The target was a protein from Eubacteriales annotated as a 1,3-beta-glucan synthase regulator, or possibly one domain of it. Its binding site spanned helices, strands and loops, mixing aromatic and other hydrophobic side chains with several acidic ones.

Target sequence: MSIIGEFNKEFRIDVSCDASDEKEINTLINFASIKIPAEYLELIREKTELEISIQNKKYIRIWGASGCIEMNDAYYIQKYIPSSLAIGDDEDGNAIVYADGKNGFGVYVVAFNDIDADEMKFIARSLREIFILGIGIEKLLAL

Starting minibinder, 75 residues: NRFKKALLYQAKLQILRLQHRYGLTEEETEELEEFAEKIIEENIDEVETFKDMEKFSDEIKEELEELAEYYKNAR

Modelled complex:
């Protein structure tokens, strides 16, 4: 089932690249310290390097498999937040991460220059809540 | 090094946005990627890098100046 086809009208994909291939996906799964939510894998099997407009006011990006590995490794995301996986950013110095935080497992935001479990801000329980139901839009726009 | 590889990936994403927004050719996009590589990997941040980009519109050059400043400080 295509999550992109169900995007809330508040979101528009302006830029994308081709899908991650299965070799890239398997490498990402072996890299991750969490069980990667199926919604993210399904998304990047369709399109990658997504630049997504939120109400024509702000952009967020969702990385493909190889970019995800590179960014998590480079910023030591798992060292500072062990049960996490960064999957995108807001083009303004904030990482979008899956993490097990104060609100349970979900989607959080944390600054690249202050990667700290106590500094994470909860957005929603899943990408589906964000992109389909529109949950967390106000928080993303406030960054 | 791994940090510079991540910076190059971020720059590629910004350049993909420029490509779509301004309708850049593949050749122009590759030139912008080389521009970013010079700043990030070769520590080149001089005016001569911008001279290579003089063929682009003022709007694109402004975006390139912002990109250069960001990556010069981040690298």
């Amino acid at each position: 089932m295509s999550i992109i086809g169900e995007f809330n009208k508040e979101f528009r994909i302006d830029v994308s690249c081709d899908a991650s291939d299965e070799k890239e996906i398997n490498t990402l799964i072996n890299f991750a310290s969490i069980k990667i939510p199926a919604e993210y894998l399904e998304l990047i099997r369709e399109k990658t390097e997504l630049e997504i407009s939120i109400q024509n006011k702000k952009y967020i990006r969702i990385w493909g498999a190889s970019g995800c590995i590179e960014m998590n490794d480079a910023y030591y995301i798992q060292k500072y937040i062990p049960s996490s996986l960064a999957i995108g950013d807001d083009e303004d110095g904030n990482a979008i991460v899956y993490a097990d935080g104060k609100n349970g497992f979900g989607v959080y935001v944390v600054a690249f220059n202050d990667i700290d479990a106590d500094e994470m801000k909860f957005i929603a329980r899943s990408l589906r809540e964000i992109f389909i139901l529109g949950i967390g839009i106000e928080k993303l726009l406030a960054l | 090094n791994r940090f510079k590889k991540a910076l190059l990936y971020q720059a590629k994403l910004q350049i993909l946005r420029l490509q779509h927004r301004y309708g850049l050719t593949e050749e122009e996009t590759e030139e912008l990627e080389e521009f970013a590589e010079k700043i990030i990997e070769e520590n080149i941040d001089e005016v001569e890098t911008f001279k290579d980009m003089e063929k682009f519109s003022d709007e694109i050059k402004e975006e390139l100046e912002e990109l250069a400043e960001y990556y010069k400080n981040a690298r």

All structures and binding effects described here were computed, and none was measured. Each round was compared with the reference, meaning the best design up to that point.

Round 1 tried Tyr9→Ser, which was computed to be unfavorable. From the binder's first helix, Tyr9 had hydrogen-bonded to target Glu49 and rested against Trp63, Gly67 and Met71. The serine variant could not be placed reliably on the target, probably because a hydroxyl without the ring lacked both reach and packing surface.

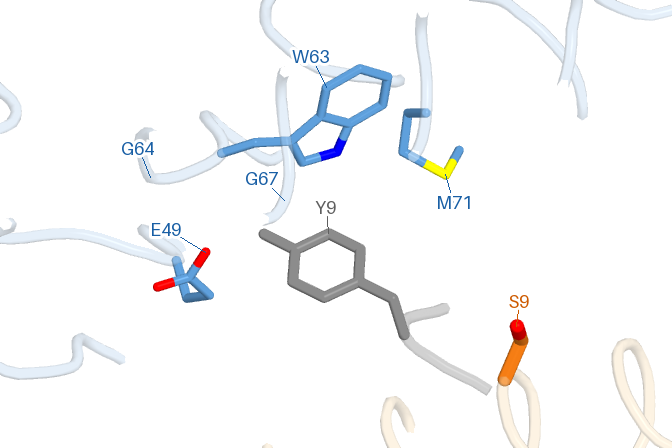
Tyr9→Ser is overlaid on the earlier pose, with the old side chain gray, the new one orange and target residues including Glu49, Trp63 and Met71 blue. Dashes in these pictures mark polar contacts in a single prediction; a bond that most other predictions lack is treated as absent in the text.

In round 2, Leu13→Asn + Arg21→Glu was computed to be unfavorable. On the same helix, Leu13 had lain against target Glu49 and Arg61, while Arg21 had no lasting partner. No dependable pose emerged. Losing leucine's nonpolar contact was a plausible cause, though the charge reversal could also have contributed.

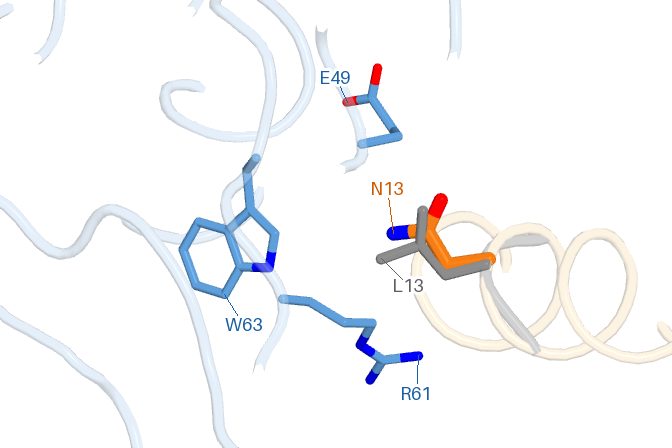
Leu13→Asn is superimposed on the earlier pose beside target Glu49, Arg61 and Trp63.

Lys5→Gly, in round 3, was computed to be favorable and entered the reference. The lysine had leaned on target Glu70, which glycine only grazed. Binder Tyr9 and His20 gained hydrogen bonds to the target backbone at Gly64 and Asp14, respectively, and binder Leu16 reached target Cys17, while binder Arg2 left target Ala74. Removing the long side chain may have let the first helix settle differently.

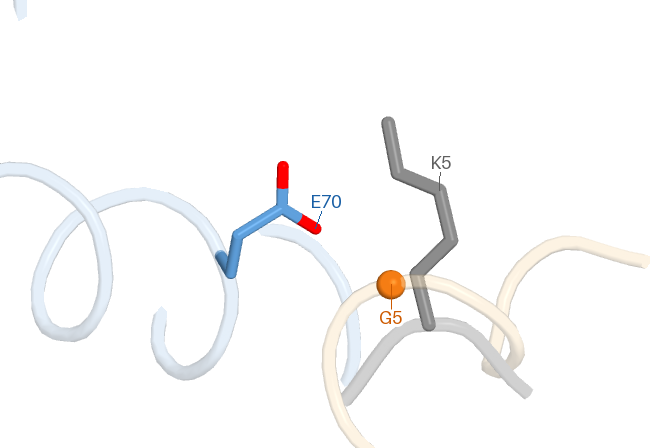
Lys5→Gly is shown next to target Glu70.

Round 4 brought Phe3→Thr + His20→Phe, computed to be strongly unfavorable. Binder Phe3 had touched target Ala74 and Tyr75, and binder His20 had met target Asp14 and Val15. The variant's placement was uncertain. Threonine offered less hydrophobic surface and phenylalanine could not make histidine's hydrogen bond, so either end of the helix might have suffered.

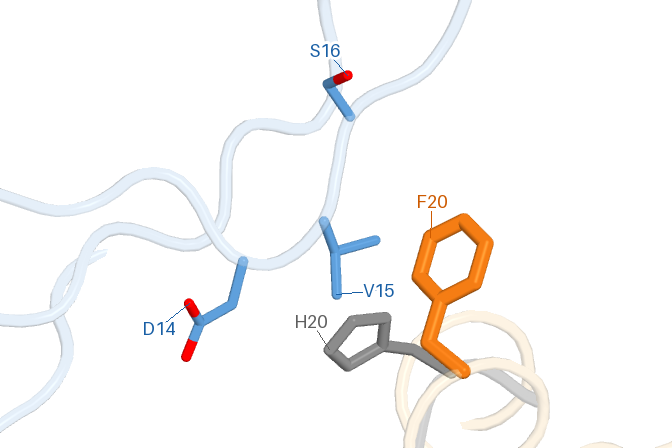
His20→Phe is laid over the earlier pose near target Asp14, Val15 and Ser16.

For round 5, Phe50→Asn was computed to be strongly favorable, and it joined Gly5 in the reference. In the binder's third helix, the phenylalanine had made no consistent target contact, whereas asparagine sat against target Tyr75. Binder Met53 also engaged target Ala74 and Tyr75, and binder Arg2 regained Ala74, although binder Phe3 lost Tyr75 and His20 lost its hydrogen bond. The smaller, polar residue perhaps let the third helix approach the target.

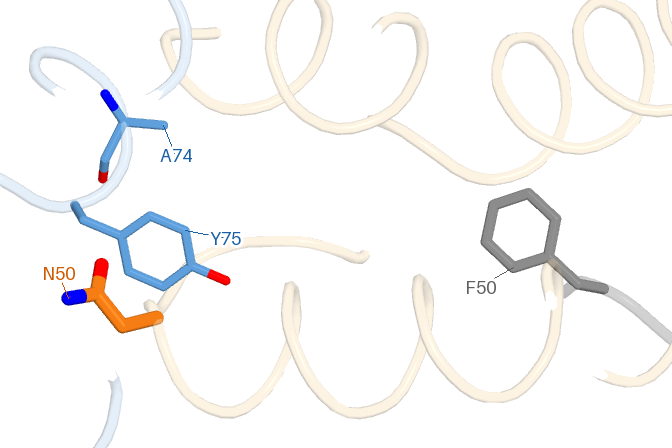
Phe50→Asn appears by target Ala74 and Tyr75, with the old binder fitted onto the new pose.

Asn1→Ser + Arg21→Lys was computed to be highly unfavorable in round 6. Neither binder position held a stable target contact before or after, yet the binder adopted a different pose. The local contacts did not explain this result.

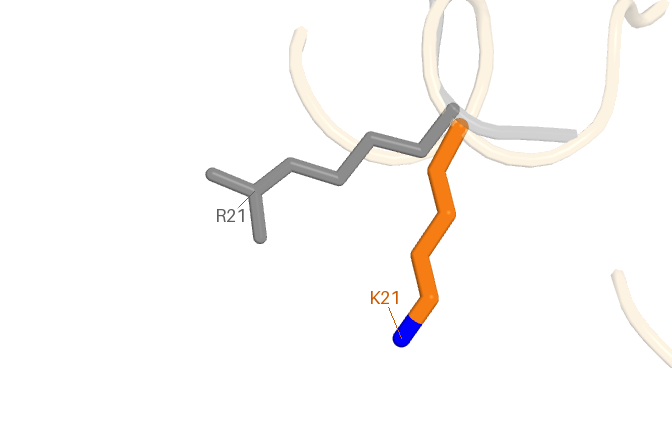
Arg21→Lys is shown with the old binder fitted onto the new pose and no target residue near enough to draw.

Round 7 tested Leu16→Phe, and the effect was computed to be strongly unfavorable. Binder Leu16 had fitted against target Cys17 and Glu49, and with phenylalanine there was no trustworthy pose. The rigid ring may have been awkward to accommodate there.

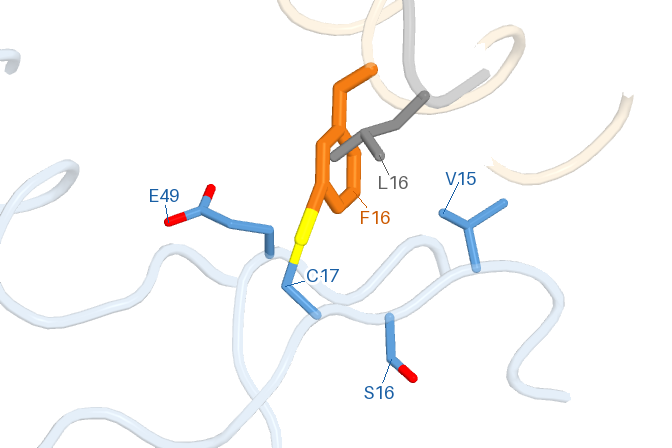
Leu16→Phe is drawn with target Val15, Ser16, Cys17 and Glu49.

Glu54→Asp, in round 8, was computed to be roughly neutral and was not kept. This third-helix glutamate had contacted target Tyr75 and Phe112, while the shorter aspartate hydrogen-bonded to Tyr75 instead. The new bond may have offset the lost packing.

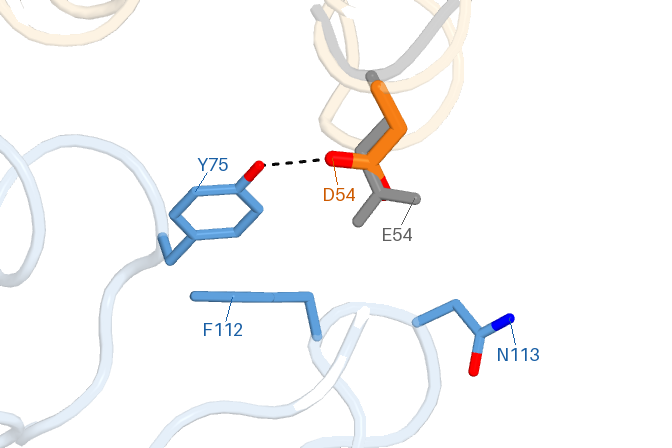
Glu54→Asp is shown among target Tyr75, Phe112 and Asn113.

In round 9, the pair Leu16→Phe + His20→Val was computed to be unfavorable. Binder Phe16 kept target Cys17 but lost Glu49, and Val20 gave up histidine's contact with target Val15. Binder Gln10 gained a hydrogen bond to target Arg61, while binder Tyr9 lost its bond to Gly64. Thinner packing along the first helix was a possible cause, but the contacts left unclear why this pair fared less badly than Phe16 alone.

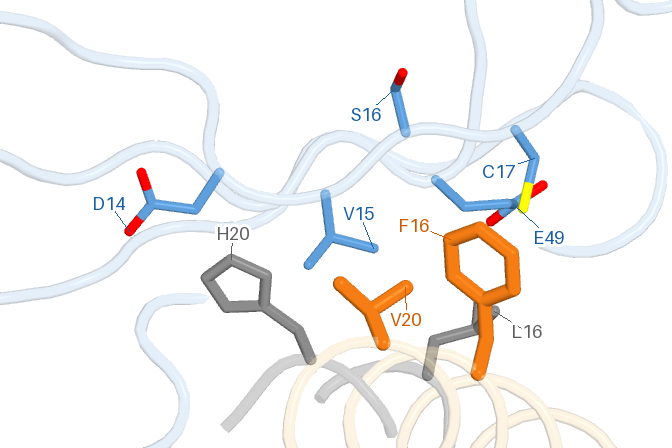
Leu16→Phe + His20→Val is pictured with target Asp14, Val15, Cys17 and Glu49.

Round 10's Glu54→Leu was computed to make little difference, so the reference stood. Leucine stayed on target Phe112 and traded Tyr75 for Asn113. Binder Ala6 picked up target Glu70, and binder Tyr9 lost its Gly64 bond. The binder apparently did not need a negative charge at position 54.

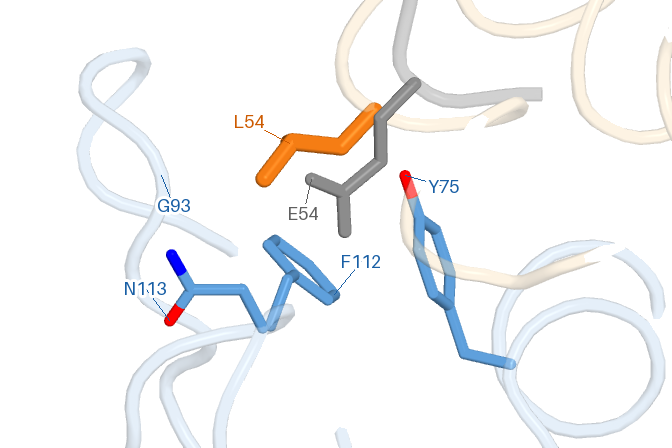
Glu54→Leu is seen alongside target Tyr75, Gly93, Phe112 and Asn113.

Leu16→Val was computed to be unfavorable in round 11. Valine reached target Cys17 but not Glu49. Binder Gln10 and Asn50 gained hydrogen bonds, but Tyr9 lost its bond to target Gly64, and binder Arg17 came near the similarly charged target Arg61. With both larger and smaller replacements faring worse, leucine's particular shape seemed to matter.

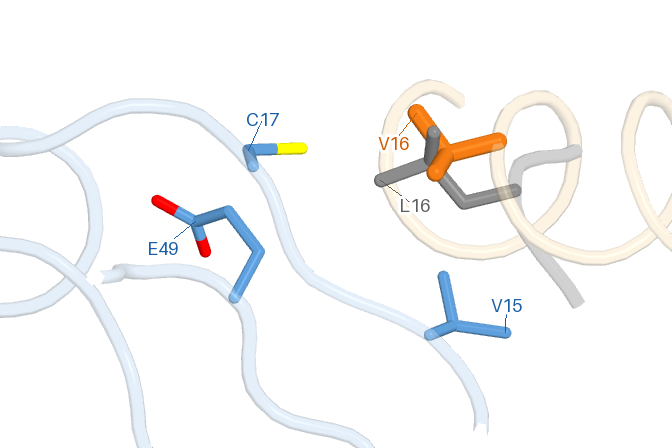
Leu16→Val is displayed with target Val15, Cys17 and Glu49.

Round 12 repeated Tyr9→Ser on the updated reference, where it was computed to be strongly unfavorable. The tyrosine now had a hydrogen bond to the backbone of target Gly64 on top of its original contacts. Serine again left the pose unresolved, suggesting that the added third-helix contacts could not substitute for this anchor.

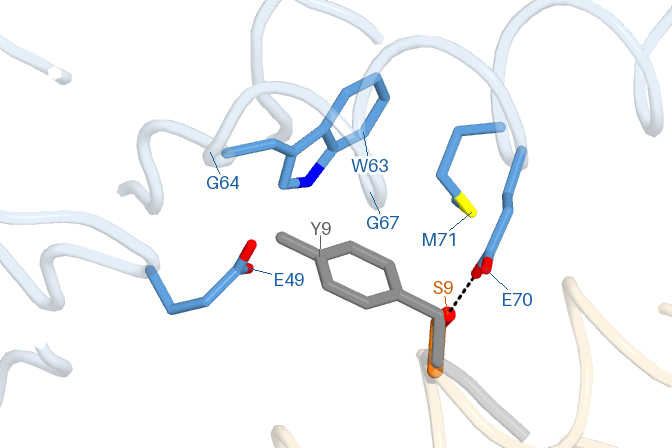
Tyr9→Ser is set onto the earlier pose amid target Glu49, Trp63, Gly64, Gly67 and Met71.

Phe3→Tyr + Leu13→Arg, in round 13, was computed to be unfavorable. Binder Tyr3 made fuller contact with target Ala74, and binder Arg13 added a salt bridge to target Glu49 and a hydrogen bond to the Leu50 backbone. However, binder Arg13 and Arg17 both lay close to target Arg61, and binder Tyr9, Leu16 and Met53 lost contacts. Crowded positive charges may have outweighed the gains, though neither swap was tested alone.

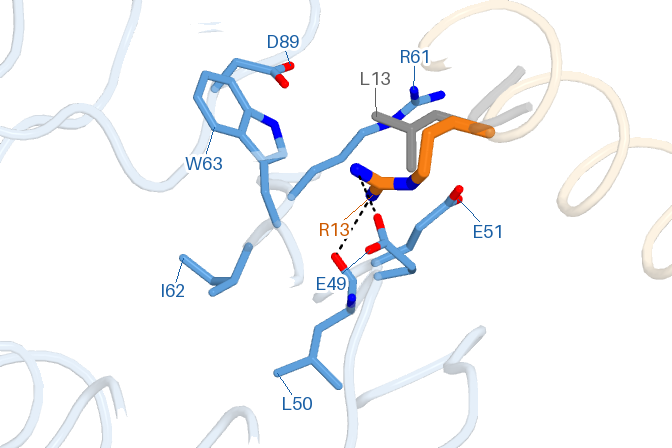
Leu13→Arg is shown with target residues including Glu49, Leu50, Glu51 and Arg61.

Round 14 combined Arg17→His + Glu54→Val, which was computed to be favorable, and both swaps were carried forward. Binder Arg17 had touched target Glu51 and formed a salt bridge with Glu91, whereas histidine hydrogen-bonded to Glu51 and lay against Tyr59. Binder Val54 met target Phe112 and Asn113, and binder Lys61 bonded to the backbone of target Glu91, although binder Tyr9, Leu16 and Met53 shed some contacts. Leucine had made the same contacts as Val54 without benefit, which hinted at a role for the compact histidine, but no variant separated the two swaps.

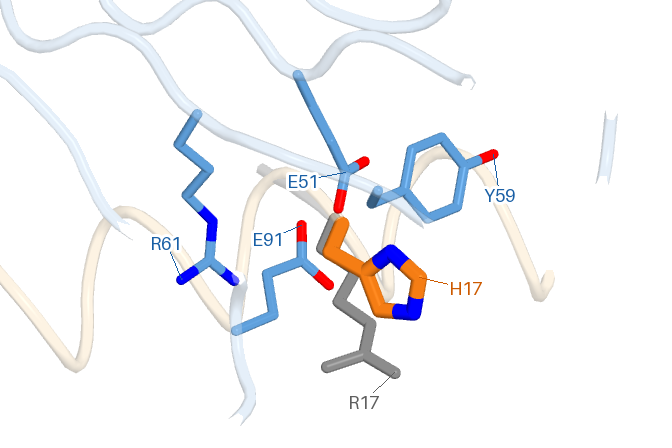
Arg17→His is drawn beside target Glu51, Tyr59, Arg61 and Glu91.

In round 15, Gln10→Met was computed to be very unfavorable. Methionine preserved the contact with target Met71 but lost glutamine's hydrogen bond to Tyr75. Binder Asn50 also came away from that tyrosine, despite new contacts along the first helix. The glutamine's amide may have held target Tyr75 where the third helix could use it.

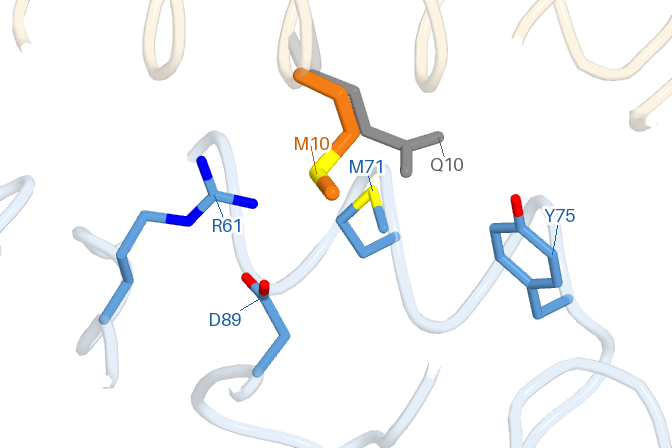
Gln10→Met appears with target Arg61, Met71, Tyr75 and Asp89.

Tyr9→Leu was computed to be unfavorable in round 16. Leucine still covered target Gly67 and Met71, but it lost Trp63 and Glu49, including the hydrogen bond, and binder Leu16 slipped off target Cys17. Hydrophobic bulk seemed to do only part of tyrosine's job.

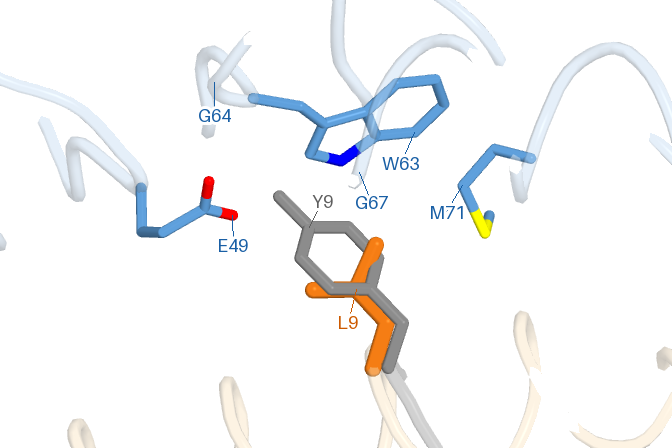
Tyr9→Leu is pictured near target Glu49, Trp63, Gly67 and Met71.

The best design overall came from round 14 and carried Lys5→Gly + Arg17→His + Phe50→Asn + Glu54→Val. It was computed to be far more favorable than the start, and its interface was predicted with confidence.

Final sequence: NRFKGALLYQAKLQILHLQHRYGLTEEETEELEEFAEKIIEENIDEVETNKDMVKFSDEIKEELEELAEYYKNAR

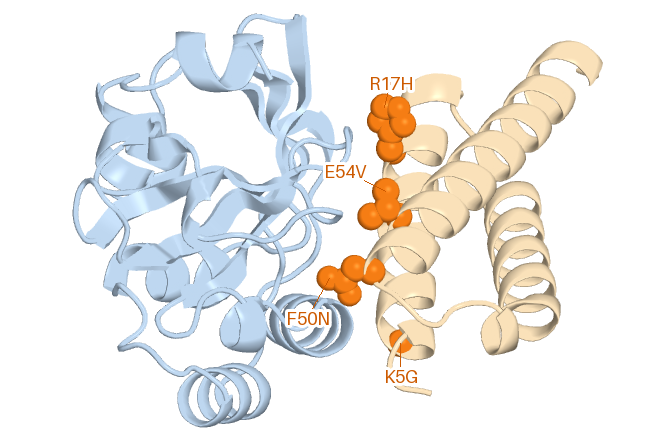
The whole final complex is shown with the target pale blue, the binder pale orange and the side chains changed from the start as orange spheres.

For this target, the predictions favored an interface carried by the binder's first helix. They preferred tyrosine at position 9, supplying a ring for target Trp63 and Met71 and a hydroxyl for Glu49, and glutamine at 10, offering an amide to target Tyr75. Leucine suited position 16, next to target Cys17. On the weaker evidence of paired swaps, they also favored leucine at 13 and histidines at 17 and 20. Glycine beat lysine at 5, and on the third helix a small polar asparagine at 50, beside target Tyr75, far outdid phenylalanine. Position 54 accepted acidic or aliphatic side chains.

The predictions argued against removing the ring at binder position 9, dropping the hydrogen bond at 10 or resizing the leucine at 16. More tentatively, they also disfavored extra positive charge near target Arg61, even with acidic partners close by.